The target is a DUF4145 domain-containing protein from Betaproteobacteria, possibly a single domain of it.

Target sequence: MSRTNWCSEDDPHDPSVPTYFPPRVSRRKPEWLTKHPELNDYLDLFEEIYAALHADSRRLAMMGARAVIDMAMTQMAGSDQGNFTVGLNALEADRRLTQEERQLIDAAFNAGSAAMHRGHKPAIEDVNTVIDIVERVVHAEVLKKKARELAESTPKRPPRKPKTKIKVDKVAQ

Starting minibinder: SKQFSFSFLKRLYDRYKKLNNLSGDDIDFLHSVVDFFSSNSHPSKKVRKILRELRRLLKKFEKKKKQ

A model of the two together, with the target as the first chain:
């Protein structure tokens, strides 16, 4: 984790430093993304995000990531929210975004942020962080669905449980 | 990437055409999208058409904000 925070103004072309560091691993679509046909709309967006990253088109990758967030907002609410900020509030309230993830997305997509400013190229660190967040958001929806399907496919015995919990004592506190 | 261009732009158009108002942040985002895809050489006929519709939509919202 801390390796992604490596930052230096000095170019590492210093001849005293070996240049045989492992190549930066190209980001690839996760395996789970292709296993669920209900994710086909997301799959198209993610494939363009990864293609943009491979072409070092960081602005396109960020636009794709925002489109994933827009799709998640729409699917959650059943309709468009209109305002991106209102939609982000709704995703956070529904616990689809953590507070930390929300702050990172706000920084990446604010009106004054590099992602929204014409001609500015976002730092690759920020792009990767946003993509990590949108991957997690979509993956969490798949895991919820799988958990529900597992519960439905598990054989259930007819309930024989008597209703012994009729009322809870009125606790004075 | 040409398939993504149309699908992405169409999704944005369909989402935003239904709205009465758009925030300044959303307007700035749409400008960035239109500018990016307009600078692309050799867009398909579908992409050119949807970009024109998006520009029309942007003018509509900008007019409302300056009201």
């Amino acid at each position: 984790m801390s390796r992604t925070n490596w930052c230096s103004e000095d170019d590492p072309h210093d001849p005293s430093v070996p240049t045989y560091f492992p190549p930066r691993v190209s980001r690839r679509k996760p395996e789970w993304l292709t296993k669920h046909p209900e994710l086909n709309d997301y799959l198209d967006l993610f494939e363009e995000i990864y293609a943009a990253l491979h072409a070092d088109s960081r602005r396109l990758a960020m636009m794709g990531a925002r489109a994933v967030i827009d799709m998640a907002m729409t699917q959650m609410a059943g309709s468009d929210q209109g305002n991106f900020t209102v939609g982000l509030n709704a995703l956070e309230a529904d616990r689809r975004l953590t507070q930390e993830e929300r702050q990172l997305i706000d920084a990446a997509f604010n009106a004054g942020s590099a992602a929204m400013h014409r001609g500015h190229k976002p730092a690759i660190e920020d792009v990767n962080t946003v993509i990590d967040i949108v991957e997690r958001v979509v993956h969490a929806e798949v895991l919820k669905k799988k958990a529900r399907e597992l519960a439905e496919s598990t054989p259930k015995r007819p309930p024989r449980k008597p209703k012994t919990k009729i009322k809870v004592d009125k606790v004075a506190q | 990437s040409k398939q993504f261009s149309f699908s992405f732009l169409k999704r944005l158009y369909d989402r935003y055409k239904k709205l009465n108002n758009l925030s300044g942040d959303d307007i700035d985002f749409l400008h960035s999208v239109v500018d990016f895809f307009s600078s692309n050489s050799h867009p398909s006929k579908k992409v050119r058409k949807i970009l024109r519709e998006l520009r029309r939509l942007l003018k509509k919202f900008e007019k409302k904000k300056k009201q």

Nothing here is measured in a lab: both the structures and the effect of each mutation are computed predictions.

## Candidate 1: R11Y

R11, in the binder's first helix, only grazes target M71. The predicted effect of R11Y on affinity is strongly beneficial, and this becomes the working design.

Y11 lies against target L45, A67 and M71 and hydrogen-bonds to D70 and the M71 backbone. Tyrosine probably suits this spot because its ring covers a nonpolar patch while its hydroxyl reaches polar partners. Binder L22 and S23 also engage the target's G82–N83 loop, although binder F4 and L19 each lose a contact.

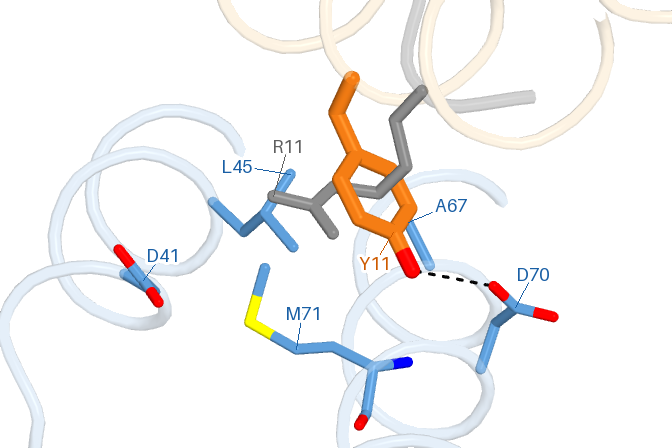
R11Y, with the old side chain in gray, the new one in orange, and target residues including L45, A67, D70 and M71 in blue. These views use one predicted model apiece and draw its polar contacts as dashes; the text counts only contacts that most of the models share.

## Candidate 2: F4M/N21Y

Near the binder's N-terminus, F4 rests on target E48 and A51, while N21, in the loop between its first two helices, brushes target Q81 and G82. With F4M/N21Y, the binder is expected to bind much less strongly.

M4 meets target W6 and E48, and Y21 hardly reaches N83. Binder L22 and S23 lose their hold on target G82, so a disturbed loop may contribute, but neither mutation is tested alone.

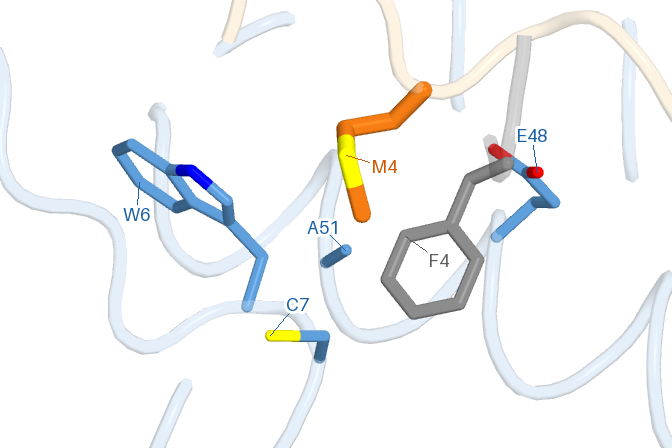
F4M near target W6, E48 and A51, with the old binder laid onto the new pose.

## Candidate 3: D26L/F36Q

In the binder's second helix, D26 forms a salt bridge with target R66 and a hydrogen bond to the F84 backbone, and F36 covers target L60 and M63. The binder bearing D26L/F36Q falls far short of the working design in the prediction.

L26 touches only target G82, and Q36 keeps only M63. Leucine cannot make aspartate's polar bonds and glutamine is a poor match for a nonpolar surface, so either could be responsible.

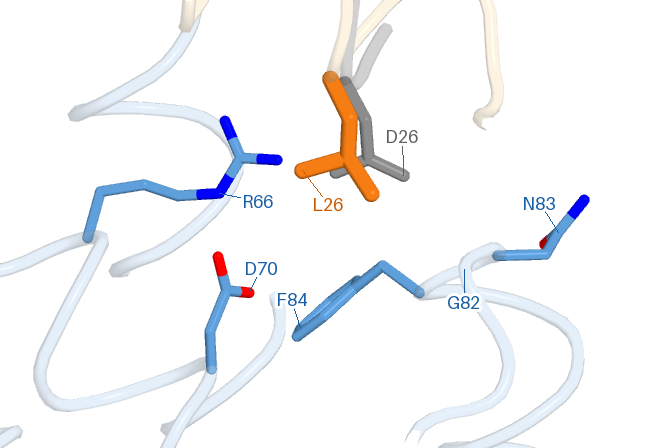
D26L beside target R66, G82 and F84.

## Candidate 4: Y11M/F29Q

Binder Y11 spans target L45, A67, D70 and M71, and F29, in the second helix, sits against target M63 and R66. With Y11M/F29Q, predicted binding goes down sharply.

The complex has no reliable modelled arrangement, so new contacts cannot be described. Removing an aromatic ring from each helix plausibly costs too much packing, though the blame cannot be divided.

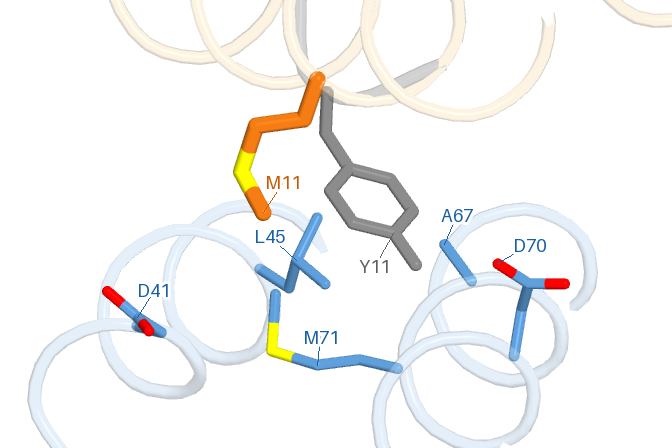
Y11M near target L45, A67, D70 and M71, with the variant laid onto the earlier design's pose.

## Candidate 5: Y11F/N21Q

Binder Y11 hydrogen-bonds to target D70 and the M71 backbone, while binder N21 lies at the fringe of target Q81 and G82. The computed effect of Y11F/N21Q on affinity is detrimental.

F11 stays against target A67, D70 and M71 without either hydrogen bond, and Q21 skims N83. The binder shifts, and its L22 and S23 release target G82. The missing hydroxyl is a suspect, but this pair does not isolate it.

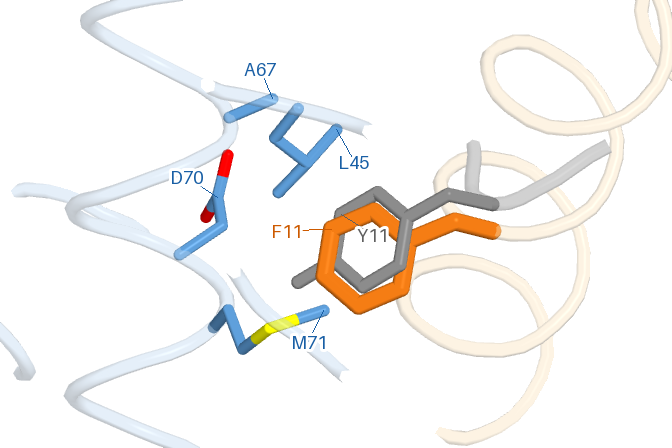
Y11F among target L45, A67, D70 and M71.

## Candidate 6: D26Y/D28P

Binder D26 bridges target R66 and F84, while D28, in the same helix, has only glancing contact with target S113 and H117. Given D26Y/D28P, the binder is predicted to bind far less strongly.

Y26 leans on target D70 instead, and P28 finds no lasting partner. The binder moves, and its Y11 loses the hydrogen bond to D70. Both the lost salt bridge and proline's tendency to distort helices are possible causes.

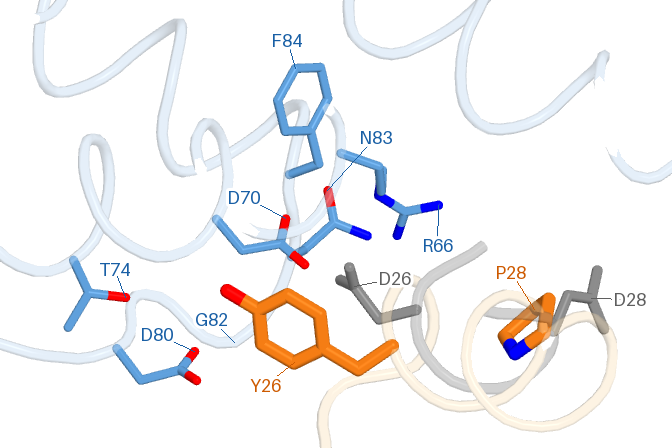
D26Y/D28P, with target R66, D70 and F84 among the residues drawn.

## Candidate 7: L22A

L22, in the binder's connecting loop, rests against target G82. The binder bearing L22A is modelled to underperform the working design.

A22 scarcely reaches G82. Glycine leaves the target backbone exposed, and leucine is probably long enough to cover it where alanine is not.

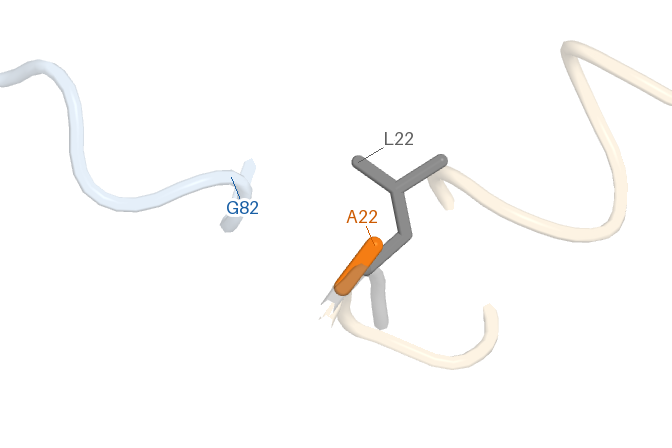
L22A next to target G82.

## Candidate 8: F37S

F37, in the binder's second helix, presses against target L60. With F37S, expected binding drops steeply.

S37 makes no persistent contact with the target. Binder F4 picks up target L60 and M63, but this does not make up the loss. A small polar residue likely cannot replace the nonpolar bulk at this position.

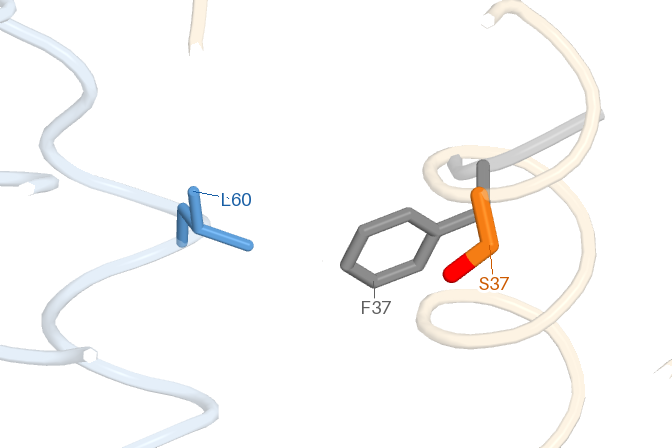
F37S next to target L60.

## Candidate 9: F6Y/R15K

In the binder's first helix, F6 just brushes target E48, while R15 forms a salt bridge with target D70 and lies against D80. The predicted effect of F6Y/R15K on affinity is strongly detrimental.

Y6 has no stable target contact. K15 touches target D70 and hydrogen-bonds to T74, but the salt bridge is gone, as is binder Y11's hydrogen bond to D70. Arginine's broad, charged tip may fit this acidic region better than lysine's, although F6Y could share the blame.

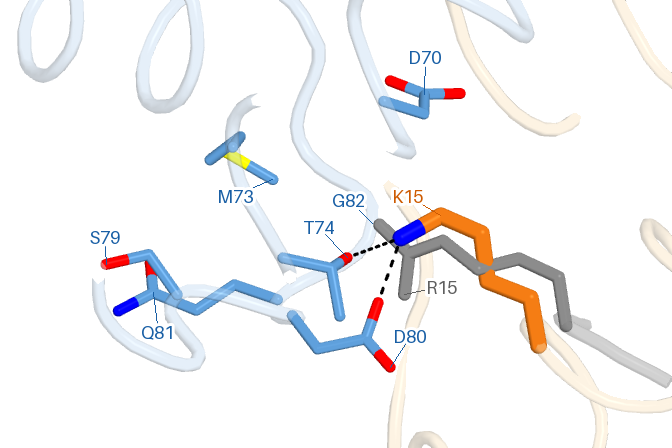
R15K near target D70, T74 and D80.

## Candidate 10: Y11L/N21L

Binder Y11 both covers the target's L45, A67 and M71 patch and hydrogen-bonds at its edge, while binder N21 grazes target Q81 and G82. With Y11L/N21L, the binder is expected to hold the target much less strongly.

The binder repositions, with L11 against target D44 and L45, away from D70 and M71, and L21 only skimming G82. Nonpolar character alone may be insufficient at position 11, though the loop mutation clouds that reading.

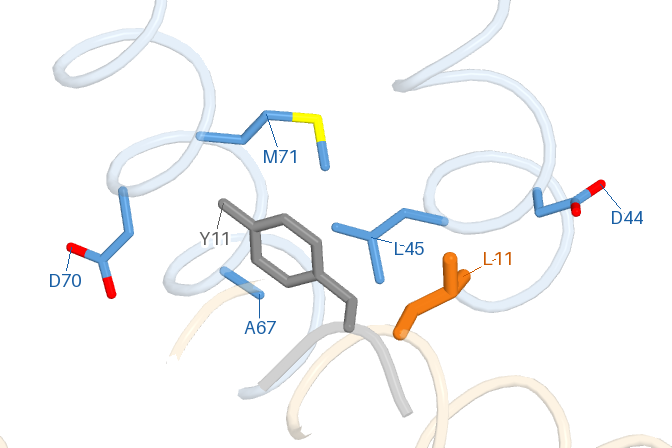
Y11L near target D44, L45, D70 and M71.

## Candidate 11: F36Y

Binder F36 lies across target L60 and M63. The binder bearing F36Y trails the working design in the prediction.

Y36 keeps both contacts and adds target R59, so the contacts do not explain the decline. One possibility is that the hydroxyl is partly buried without a hydrogen-bond partner.

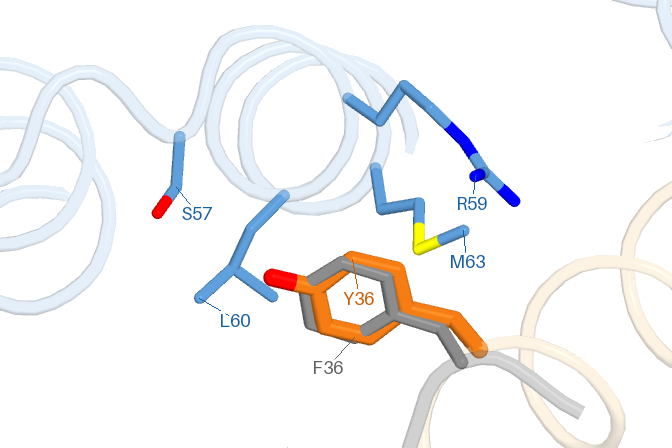
F36Y beside target R59, L60 and M63.

## Candidate 12: Y11F

This mutation removes only the hydroxyl of binder Y11, the residue that hydrogen-bonds to target D70 and the M71 backbone. With Y11F alone, predicted binding goes down.

F11 still touches target A67, D70 and M71, but the binder shifts. Its Y16 now hydrogen-bonds to target R66 and D70, while its R15 leaves target D80 and its L22 leaves G82. The hydroxyl appears to help set the binder's position, and its loss could be enough to explain candidate 5.

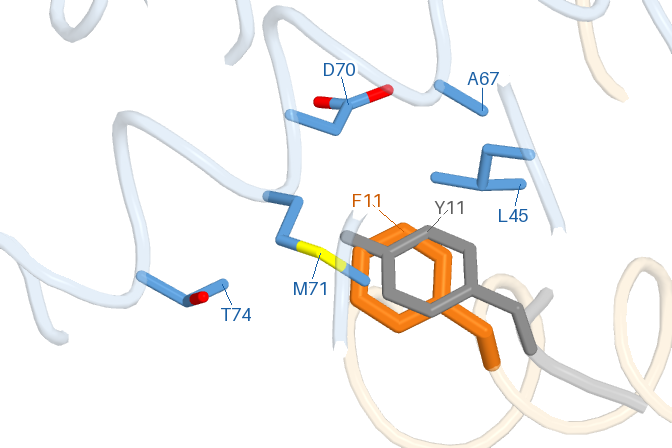
Y11F among target L45, A67, D70, M71 and T74.

## Candidate 13: S7G/F8L

Early in the binder's first helix, S7 lightly touches target D44 and E48, and F8 sits on target M63, G64 and A67. The computed effect of S7G/F8L on affinity is beneficial, and both mutations join R11Y in the working design.

The backbones of G7 and L8 each hydrogen-bond to target E48, and the L8 side chain contacts target L45 and M63. Smaller residues may let the start of the helix, with its free backbone NH groups, approach the glutamate. Neither mutation can be credited separately.

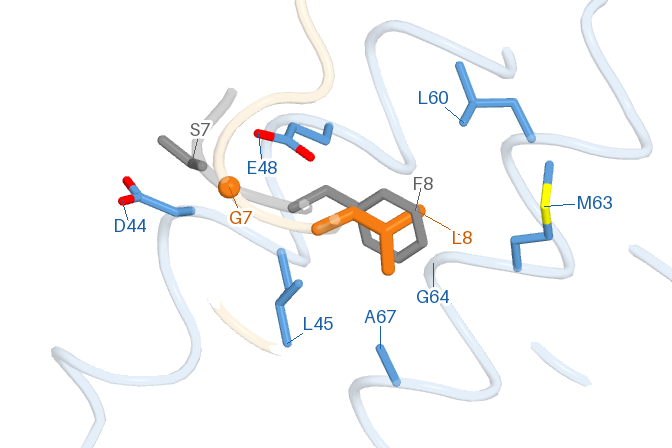
S7G/F8L near target L45, E48, M63 and A67.

## Candidate 14: L19M

L19, in the binder's connecting loop, now rests on target Q81. With L19M, the binder is predicted to bind less strongly.

M19 touches target G82 instead. Binder R15 loses a hydrogen bond to the target D80 backbone, and binder F36 loses contact with target R59. Branched leucine may steady this loop better than the more flexible methionine.

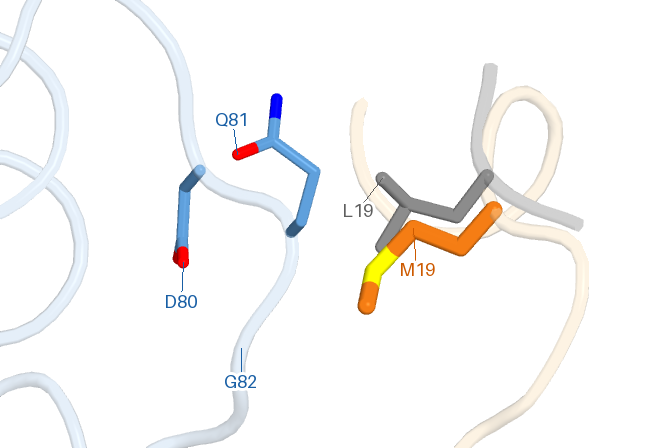
L19M beside target D80, Q81 and G82.

## Candidate 15: Y11F/S32D

Binder Y11 retains its two hydrogen bonds to target D70 and M71, while S32, in the second helix, grazes target R59, M63, M116 and H117. The binder bearing Y11F/S32D is expected to underperform the working design.

D32 gains a salt bridge with target R59. F11 keeps the ring's contacts but loses the hydrogen bonds, and the binder shifts again. The new charge pair apparently does not offset the missing hydroxyl, and its own value remains unknown.

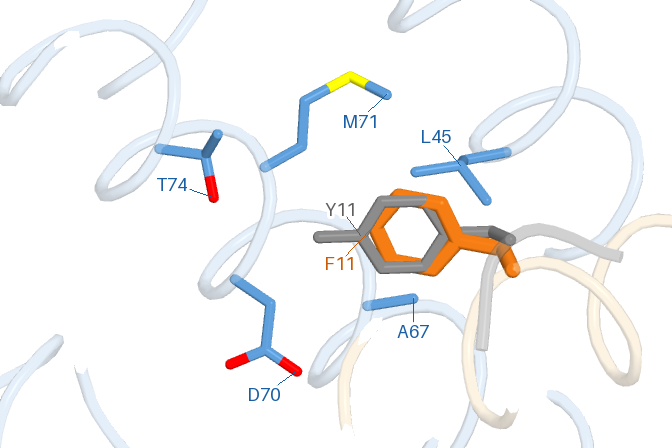
Y11F, with target L45, A67, D70, M71 and T74 drawn.

## Candidate 16: S5V/D26N

S5, just before the binder's first helix, touches target E48. Binder D26 pairs with target R66, hydrogen-bonds to the F84 backbone and contacts N83, while sitting near the like charge of D70. With S5V/D26N, modelled binding falls sharply.

V5 hardly reaches target E48, and N26 keeps only a hydrogen bond to R66. The binder shifts, and its D25 takes over bonding to the target F84 backbone. Weakened contacts at both sites may contribute.

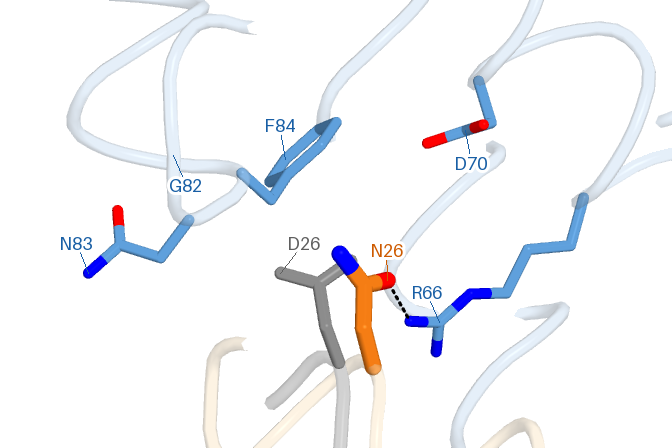
D26N near target R66, D70, N83 and F84.

## Candidate 17: D26N

This mutation alone neutralizes binder D26, which is salt-bridged to target R66, bonded to the F84 backbone and close to acidic D70. The predicted effect of D26N on affinity is detrimental.

N26 hydrogen-bonds to target R66 but loses N83 and F84, and binder R15 and L19 let go of target D80 and Q81. The carboxylate's bonds seem to outweigh any repulsion from D70. The drop is milder than in candidate 16, suggesting that S5V adds a cost there.

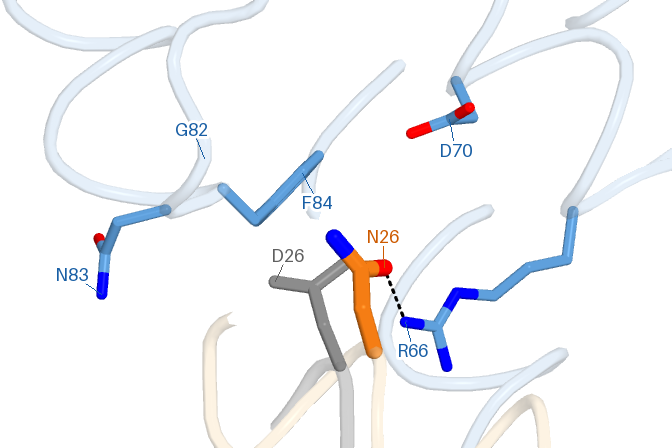
D26N, with target R66, D70, G82, N83 and F84 drawn.

## The resulting design

The best design is candidate 13, carrying S7G/F8L/R11Y. It is predicted to bind far better than the starting minibinder, with a confidently modelled interface.

Final sequence: SKQFSFGLLKYLYDRYKKLNNLSGDDIDFLHSVVDFFSSNSHPSKKVRKILRELRRLLKKFEKKKKQ

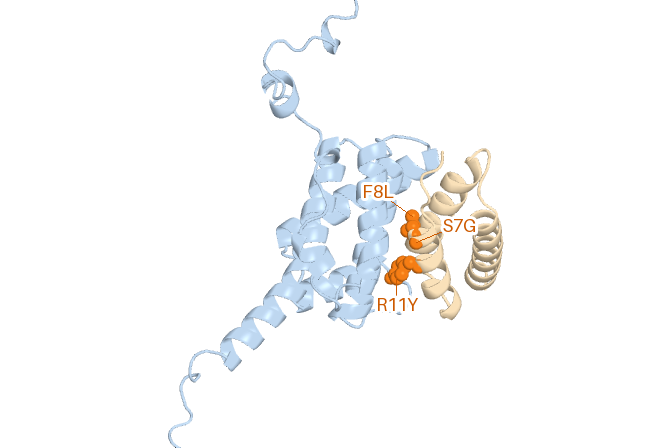
The whole final complex, with the target in pale blue, the binder in pale orange and side chains that differ from the start as orange spheres.

## What this target wants

The predictions favor nonpolar cover over the target's helices, held in place by specific polar bonds. The clearest preference is tyrosine at binder position 11, with its ring on target L45, A67 and M71 and its hydroxyl available to D70 and the M71 backbone. Binder G7 and L8 are favored as a pair, presenting their backbone to target E48.

Binder F29, V33, F36 and F37 cover the surface around target L60 and M63. Single mutations support phenylalanine at 36 and 37, whereas F29 is changed only in a pair and V33 is untested.

The favored charges are binder D26, facing target R66 and the F84 backbone, and, less certainly, binder R15, facing target D70 and D80. Leucines at binder positions 19 and 22 suit the target's Q81–G82 loop, where binder S23 adds a backbone hydrogen bond.

The predictions argue against removing the hydroxyl at binder position 11, adding one at 36, neutralizing 26, shrinking 22 or 37, and placing methionine at 19. They also caution against trusting a new contact by itself, since several candidates gain one and are still expected to bind less well.